Student: The target is a putative esterase from the Terrabacteria group: MLIGMKLDPTQLERETLMKTLGIEILEASPQKVVAAMEVTPRLHQPFGYLHGGASVALAETVASIGAYLGAPEGYTSFGMEINANHLRPVQAGRVVATGVPLHSGRTTAVWNIEIRDEAGRLVCVSRCTLAITPLR

The starting minibinder has 90 residues: SAEAALEAEKERVAYKAEKLFVILYFATPKSMKKAKQEAVEAYLKVLKDLRDNPEKTPQQILKEMQDALKKAAKDNGFKLEENMEAFINQ

Computed backbone of the complex, before any changes:
């Protein structure tokens, strides 16, 4: 009998923050994760621009998936810290986050995430540190 | 012991199957619900076979999943991204 927690595929369809924000993963691997979301009024801050927190949630999602996929057997990952610089306001359209690892250590991973608008202009840059933790 | 080695191999295969499933599930476009469901079913079959099917080795079970996912990608006319394909073929 397999012991320990295994991924339940139905969890991927749960009502989660990813679903709430409309985050769609377009590419997922240990070396690169790409995700997108549509900037709609639900994602606006009160003055009609994409909320910076929504951008951070997108960035953290990207980093979390990548670190999870890159974690060695017997390990999982958890976010520890994320920072972001919001460089361009966006009112509508699709934003695309691209994450790549900057560091893949035994106990930590660091991912760089760039979010761009439909014209390819940089909307946000983010770094996320994740702990690589034994499953036990 | 032989029993402990088998359980360790089962855990290693379950780990690989889970990561392969997550990669394929997310890489498959949302509009292709059948392909996403095929990935779910392939993963669940691995877990079931590892638990319930003593006639197959863990490596045979993993290979069956890999083959099913490659066939599904081909049947749906999709080329896998290069780095995803490299992971699948490990």
């Amino acid at each position: 009998m397999l012991i320990g927690m295994k991924l339940d595929p139905t969890q991927l369809e749960r009502e989660t923050l990813m679903k709430t924000l409309g985050i769609e993963i377009l590419e997922a691997s240990p070396q690169k994760v790409v995700a997108a979301m549509e900037v709609t009024p639900r994602l606006h801050q009160p003055f009609g621009y994409l909320h910076g927190g929504a951008s951070v949630a997108l960035a953290e999602t990207v980093a979390s998936i990548g670190a999870y996929l890159g974690a060695p057997e017997g390990y999982t990952s958890f976010g520890m810290e994320i920072n972001a610089n919001h460089l361009r306001p966006v009112q509508a359209g699709r934003v695309v986050a691209t994450g790549v690892p900057l560091h893949s250590g035994r106990t930590t991973a660091v991912w760089n995430i760039e979010i761009r608008d439909e014209a390819g202009r940089l909307v946000c840059v983010s770094r996320c540190t994740l702990a690589i933790t034994p499953l036990r | 012991s032989a029993e402990a080695a088998l359980e360790a191999e089962k855990e290693r295969v379950a780990y690989k199957a889970e990561k392969l499933f997550v990669i394929l599930y997310f890489a498959t476009p949302k509009s292709m619900k059948k392909a996403k469901q095929e990935a779910v079913e392939a993963y669940l079959k691995v877990l079931k076979d590892l638990r319930d099917n003593p006639e197959k080795t863990p490596q045979q079970i993993l290979k069956e999943m890999q083959d099913a996912l490659k066939k599904a990608a081909k049947d749906n006319g999709f080329k896998l991204e290069e780095n995803m394909e490299a992971f699948i073929n490990q």

Where do they meet?

Tutor: Mostly along the binder's first helix. Its Phe21, Val22, Ile23, Tyr25 and Phe26 cover a largely hydrophobic target patch that includes Leu7, Pro9, Leu12, Ile25, Ala28, Tyr68 and Leu69. The target's acidic Glu27 and Glu73 flank this patch. All structures and effects here are computed predictions, with nothing measured in a lab.

Student: With that binder as the parent sequence, what does the replacement E81K do?

Tutor: Predicted binding is essentially unchanged. Glu81, in a binder loop, lies against the target's Glu27, putting two negative charges together. Lysine keeps the contact and removes the repulsion, but that is apparently not enough.

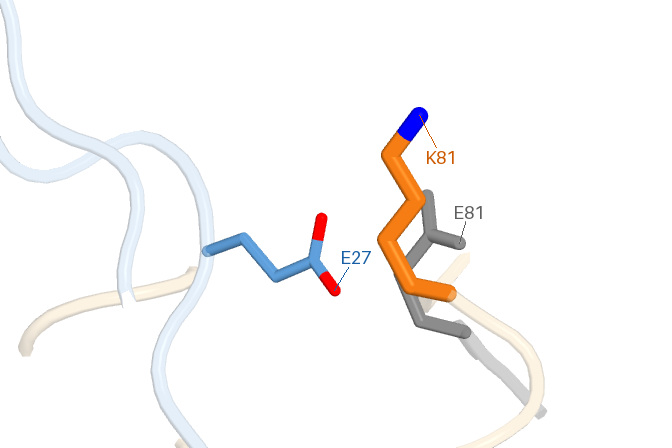
E81K beside target Glu27, with the old side chain gray, the new one orange and the target's residues blue. These views use one predicted model apiece and draw its polar contacts as dashes; only those that persist from model to model count as bonds in the text.

Student: What about E11R, in the first helix?

Tutor: Computed binding stays level. Both side chains only graze the target, near its Leu2. Elsewhere, binder Arg12 loses a backbone hydrogen bond to target Glu73 at no evident cost.

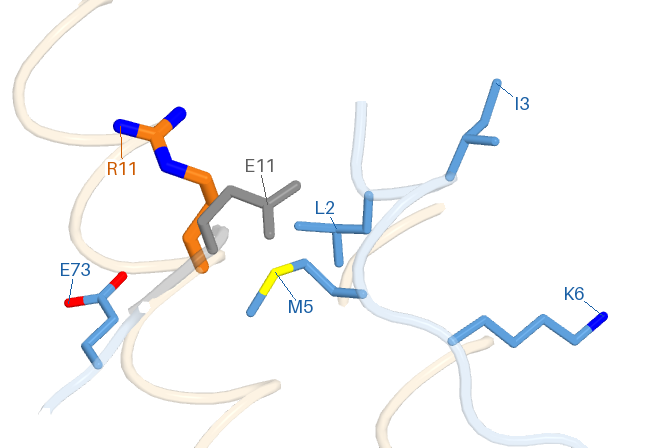
E11R with target Leu2, Ile3, Met5, Lys6 and Glu73.

Student: And K19I, further along that helix?

Tutor: It is predicted to diminish binding greatly. Binder Lys19 rests against target Tyr68 and Leu69 and hydrogen-bonds to the backbone of Tyr68 and Ala71. An isoleucine side chain cannot make those bonds, which may explain the loss, although this variant cannot be placed reliably on the target. Lysine stays.

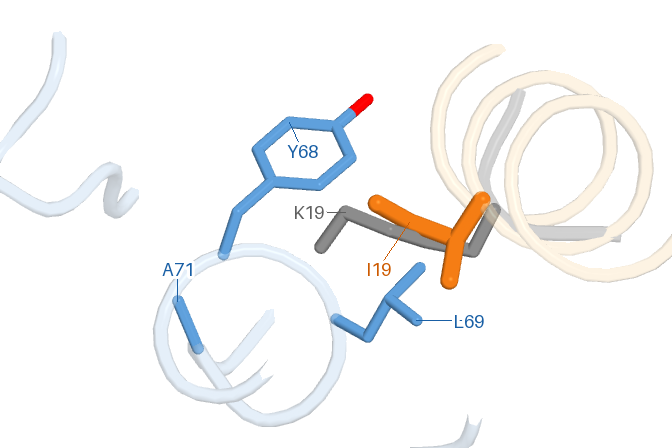
K19I laid onto the parent's pose, with target Tyr68, Leu69 and Ala71.

Student: How does L44P fare?

Tutor: Expected affinity is about the same. Leu44, in the binder's second helix, touches target Pro9, while the new proline makes no consistent contact. Proline also tends to disturb helices, and two other contacts slip, yet the modelled interface tolerates it.

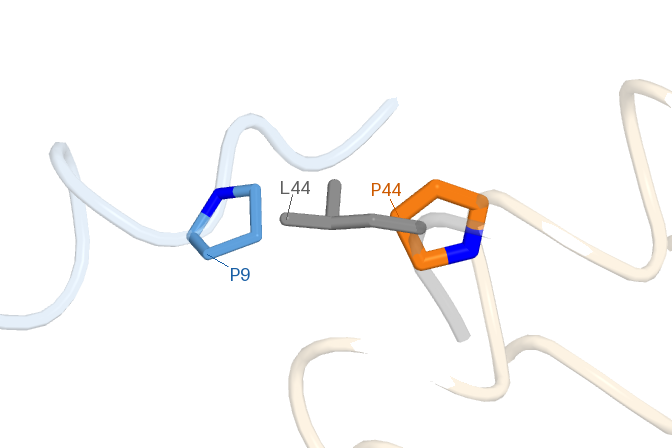
L44P near target Pro9.

Student: What happens with L47W, one turn along?

Tutor: Predicted binding is unchanged. Leucine hardly reaches the target, whereas the larger tryptophan leans on its Lys6. Binder Arg12 also gains a salt bridge to target Glu73, but the added contacts bring no clear advantage.

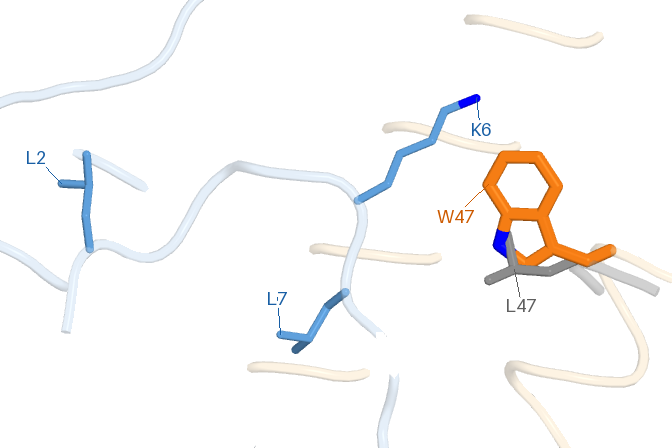
L47W with target Leu2, Lys6 and Leu7.

Student: And tryptophan in the first helix, A27W?

Tutor: Computed binding goes down. Binder Ala27 just brushes Leu26 on a target strand. The variant has no dependable bound arrangement, so it is only an inference that the large ring lacks room. Alanine is retained.

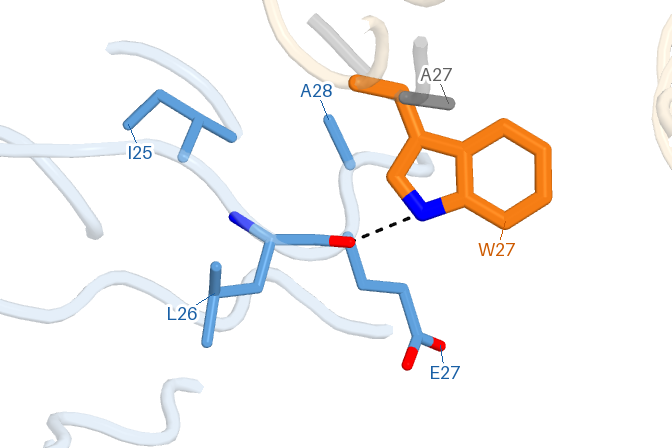
A27W with target Ile25, Leu26, Glu27 and Ala28.

Student: What does E81R do?

Tutor: It leaves predicted binding about where it was. Arginine turns the repulsion with target Glu27 into a salt bridge. Such pairs often yield little, because both charges must give up some contact with water, and that may apply here.

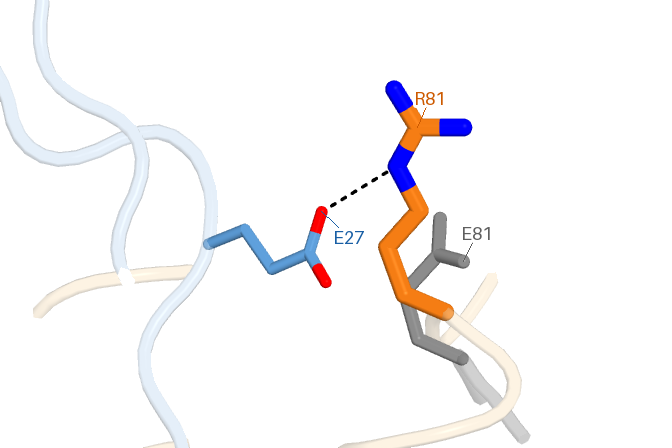
E81R beside target Glu27.

Student: And histidine there, E81H?

Tutor: Computed binding again holds steady. Histidine replaces the like-charge pairing with a hydrogen bond to target Glu27, and binder Asn83 adds another. The parent sequence is still the starting one.

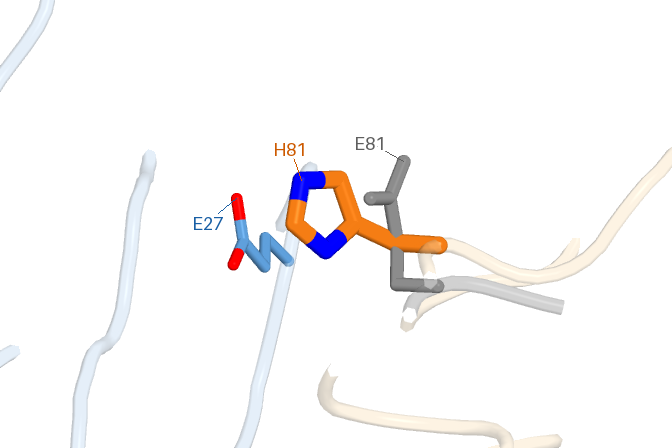
E81H beside target Glu27.

Student: What about I23A, in the first helix?

Tutor: Predicted binding is greatly improved. Alanine touches the same target residues as isoleucine, Ala28 and Leu69. Meanwhile binder Tyr25 settles against target Glu13, and binder Phe87 against target Ser29. Plausibly the smaller side chain lets the helix seat better, and alanine also suits a helix better than branched isoleucine does. This variant becomes the parent sequence.

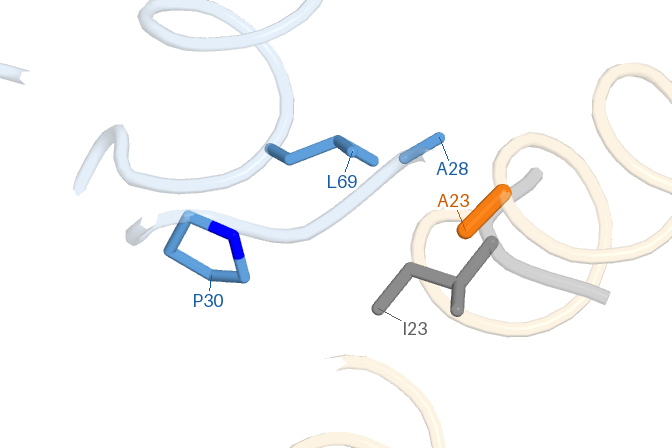
I23A with target Ala28, Pro30 and Leu69.

Student: On that parent, what does A8V do?

Tutor: Expected affinity does not shift appreciably. This position, early in the first helix, scarcely reaches target Glu73 with either side chain, so valine has little to cover.

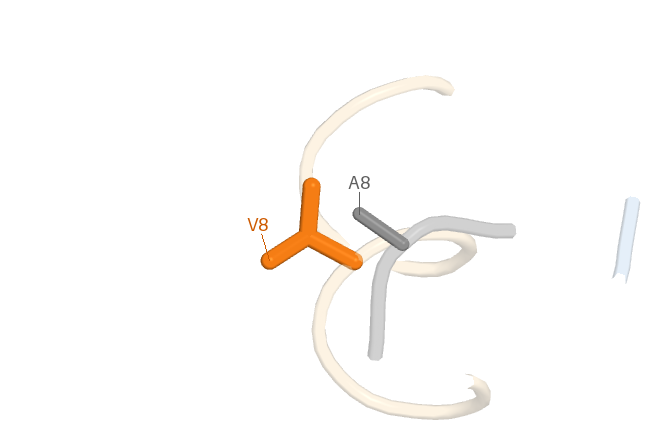
A8V, with no target residue close enough to be drawn.

Student: And E11D?

Tutor: Predicted binding is unchanged. In this parent, binder Glu11 forms a salt bridge with target Lys6. The shorter aspartate loses it and only skims target Glu73, suggesting that the bridge contributes little.

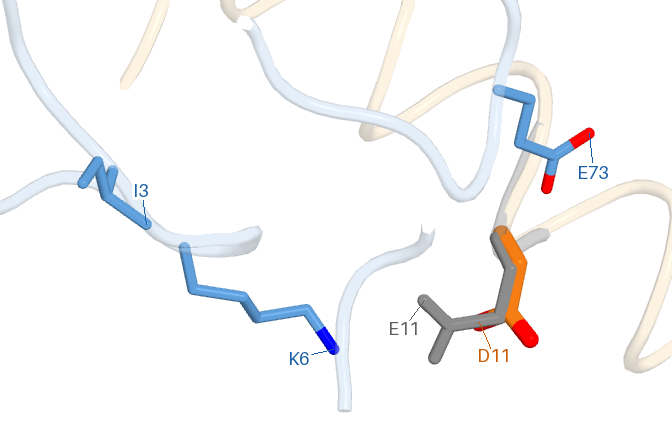
E11D with target Ile3, Lys6 and Glu73.

Student: How about L44E?

Tutor: Computed binding is much the same. Charged glutamate gives up most of leucine's contact with target Pro9. As with proline at this position, that contact appears dispensable.

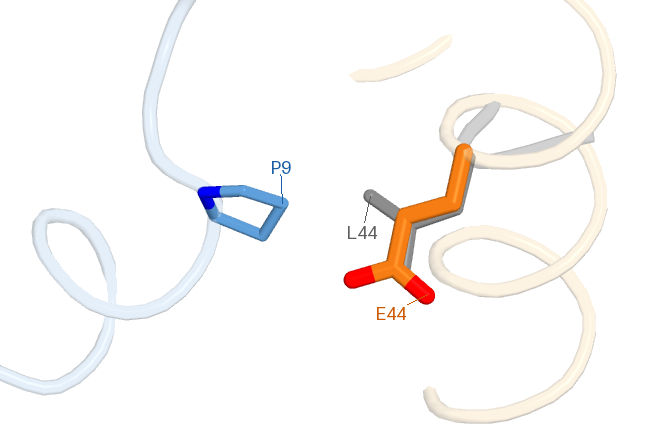
L44E near target Pro9.

Student: What is the effect of F26N?

Tutor: It is expected to reduce affinity. From the first helix, binder Phe26 nestles among target Leu12, Met18 and Ile25. Small, polar asparagine keeps only the Ile25 contact, probably leaving this hydrophobic surface poorly covered. Phenylalanine stays.

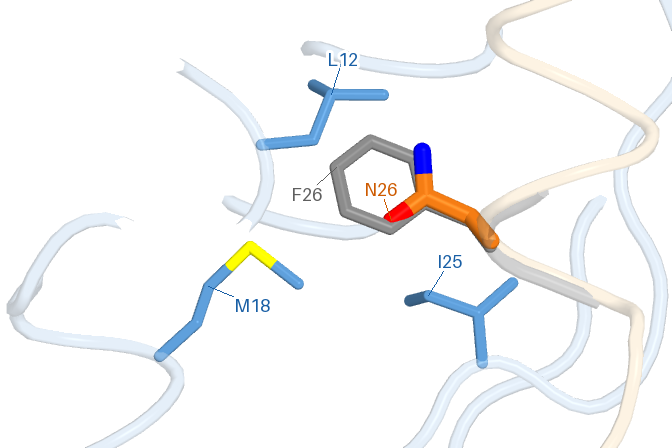
F26N with target Leu12, Met18 and Ile25.

Student: And next door, A27L?

Tutor: Predicted binding is reduced. Binder Ala27 touches target Glu27 in this parent, while leucine spreads across Ile25, Leu26, Glu27 and Ala28. However, binder Ala23 loses its contact with target Ala28, and binder Tyr25 no longer rests against target Glu13. Together with A27W, this suggests that bulk here unseats the helix. The replacement is not kept.

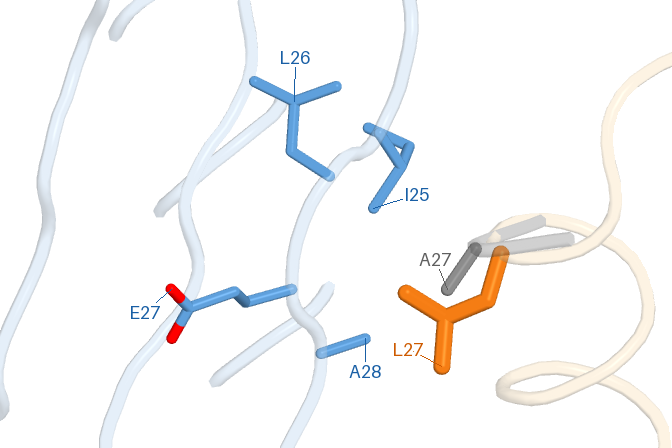
A27L with target Ile25, Leu26, Glu27 and Ala28.

Student: What does Y15F do?

Tutor: Computed binding stays level. Removing the hydroxyl from this first-helix tyrosine removes hydrogen bonds to the backbone of target Ala71 and Pro72. The ring still lies on target Pro72 and Glu73, so those bonds seem optional.

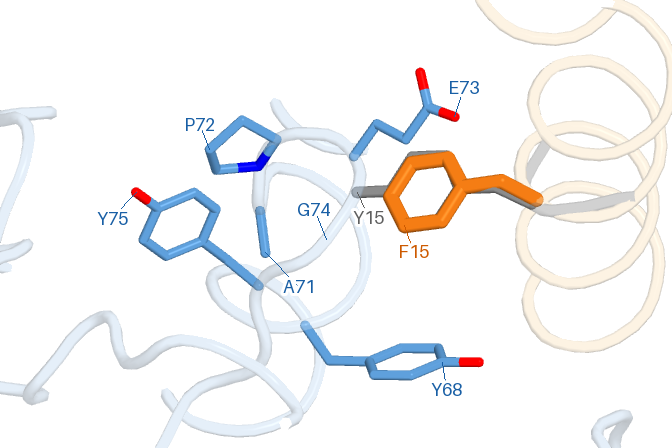
Y15F with target Tyr68, Ala71, Pro72, Glu73, Gly74 and Tyr75.

Student: And E81T?

Tutor: It is predicted to boost binding, and it is carried forward. Threonine keeps the contact with target Glu27 and exchanges repulsion for a hydrogen bond. That cannot be the whole explanation, since lysine, arginine and histidine also removed the negative charge, and histidine also formed a hydrogen bond. Threonine's compact shape may help, but those variants still had Ile23, so the different parent could matter too.

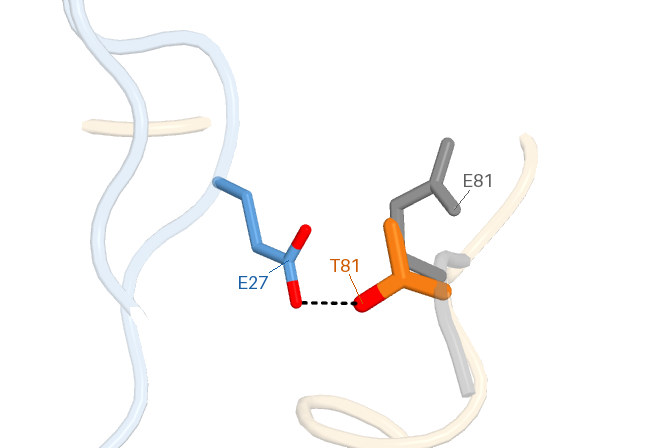
E81T beside target Glu27.

Student: Which design ranks best overall?

Tutor: The one carrying I23A and E81T, whose predicted binding is greatly improved over the start: SAEAALEAEKERVAYKAEKLFVALYFATPKSMKKAKQEAVEAYLKVLKDLRDNPEKTPQQILKEMQDALKKAAKDNGFKLTENMEAFINQ

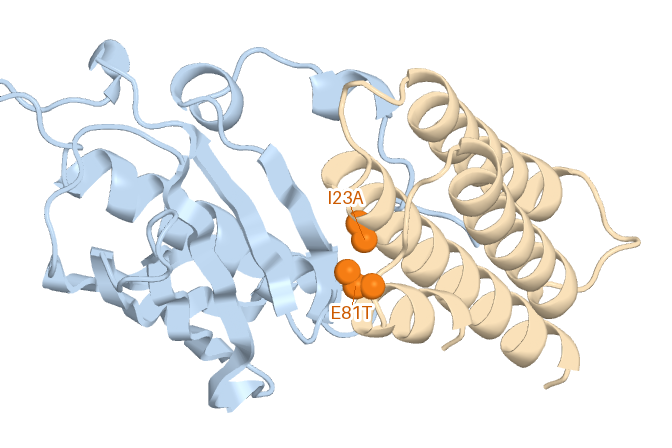
The whole final complex, with the target pale blue, the binder pale orange and the side chains from I23A and E81T as orange spheres.

Student: So what does this target want from a binder?

Tutor: The predictions favor a helix fitted closely to its hydrophobic patch. On the binder, that means a large nonpolar side chain such as phenylalanine at 26, small alanines at 23 and 27, and lysine at 19 against target Tyr68 and Leu69. Binder Glu18, Phe21, Val22 and Tyr25 also line the interface, though no variant tests them. Either tyrosine or phenylalanine serves at 15, and with Ala23 present, threonine is preferred to glutamate at 81, facing target Glu27.

Binder positions 8, 11, 44 and 47 tolerate the replacements tried. The predictions argue against isoleucine at 19 or 23, bulk at 27 and a small polar residue at 26. They also give no automatic reward for an extra contact or salt bridge, so the fit of the first helix appears to matter more.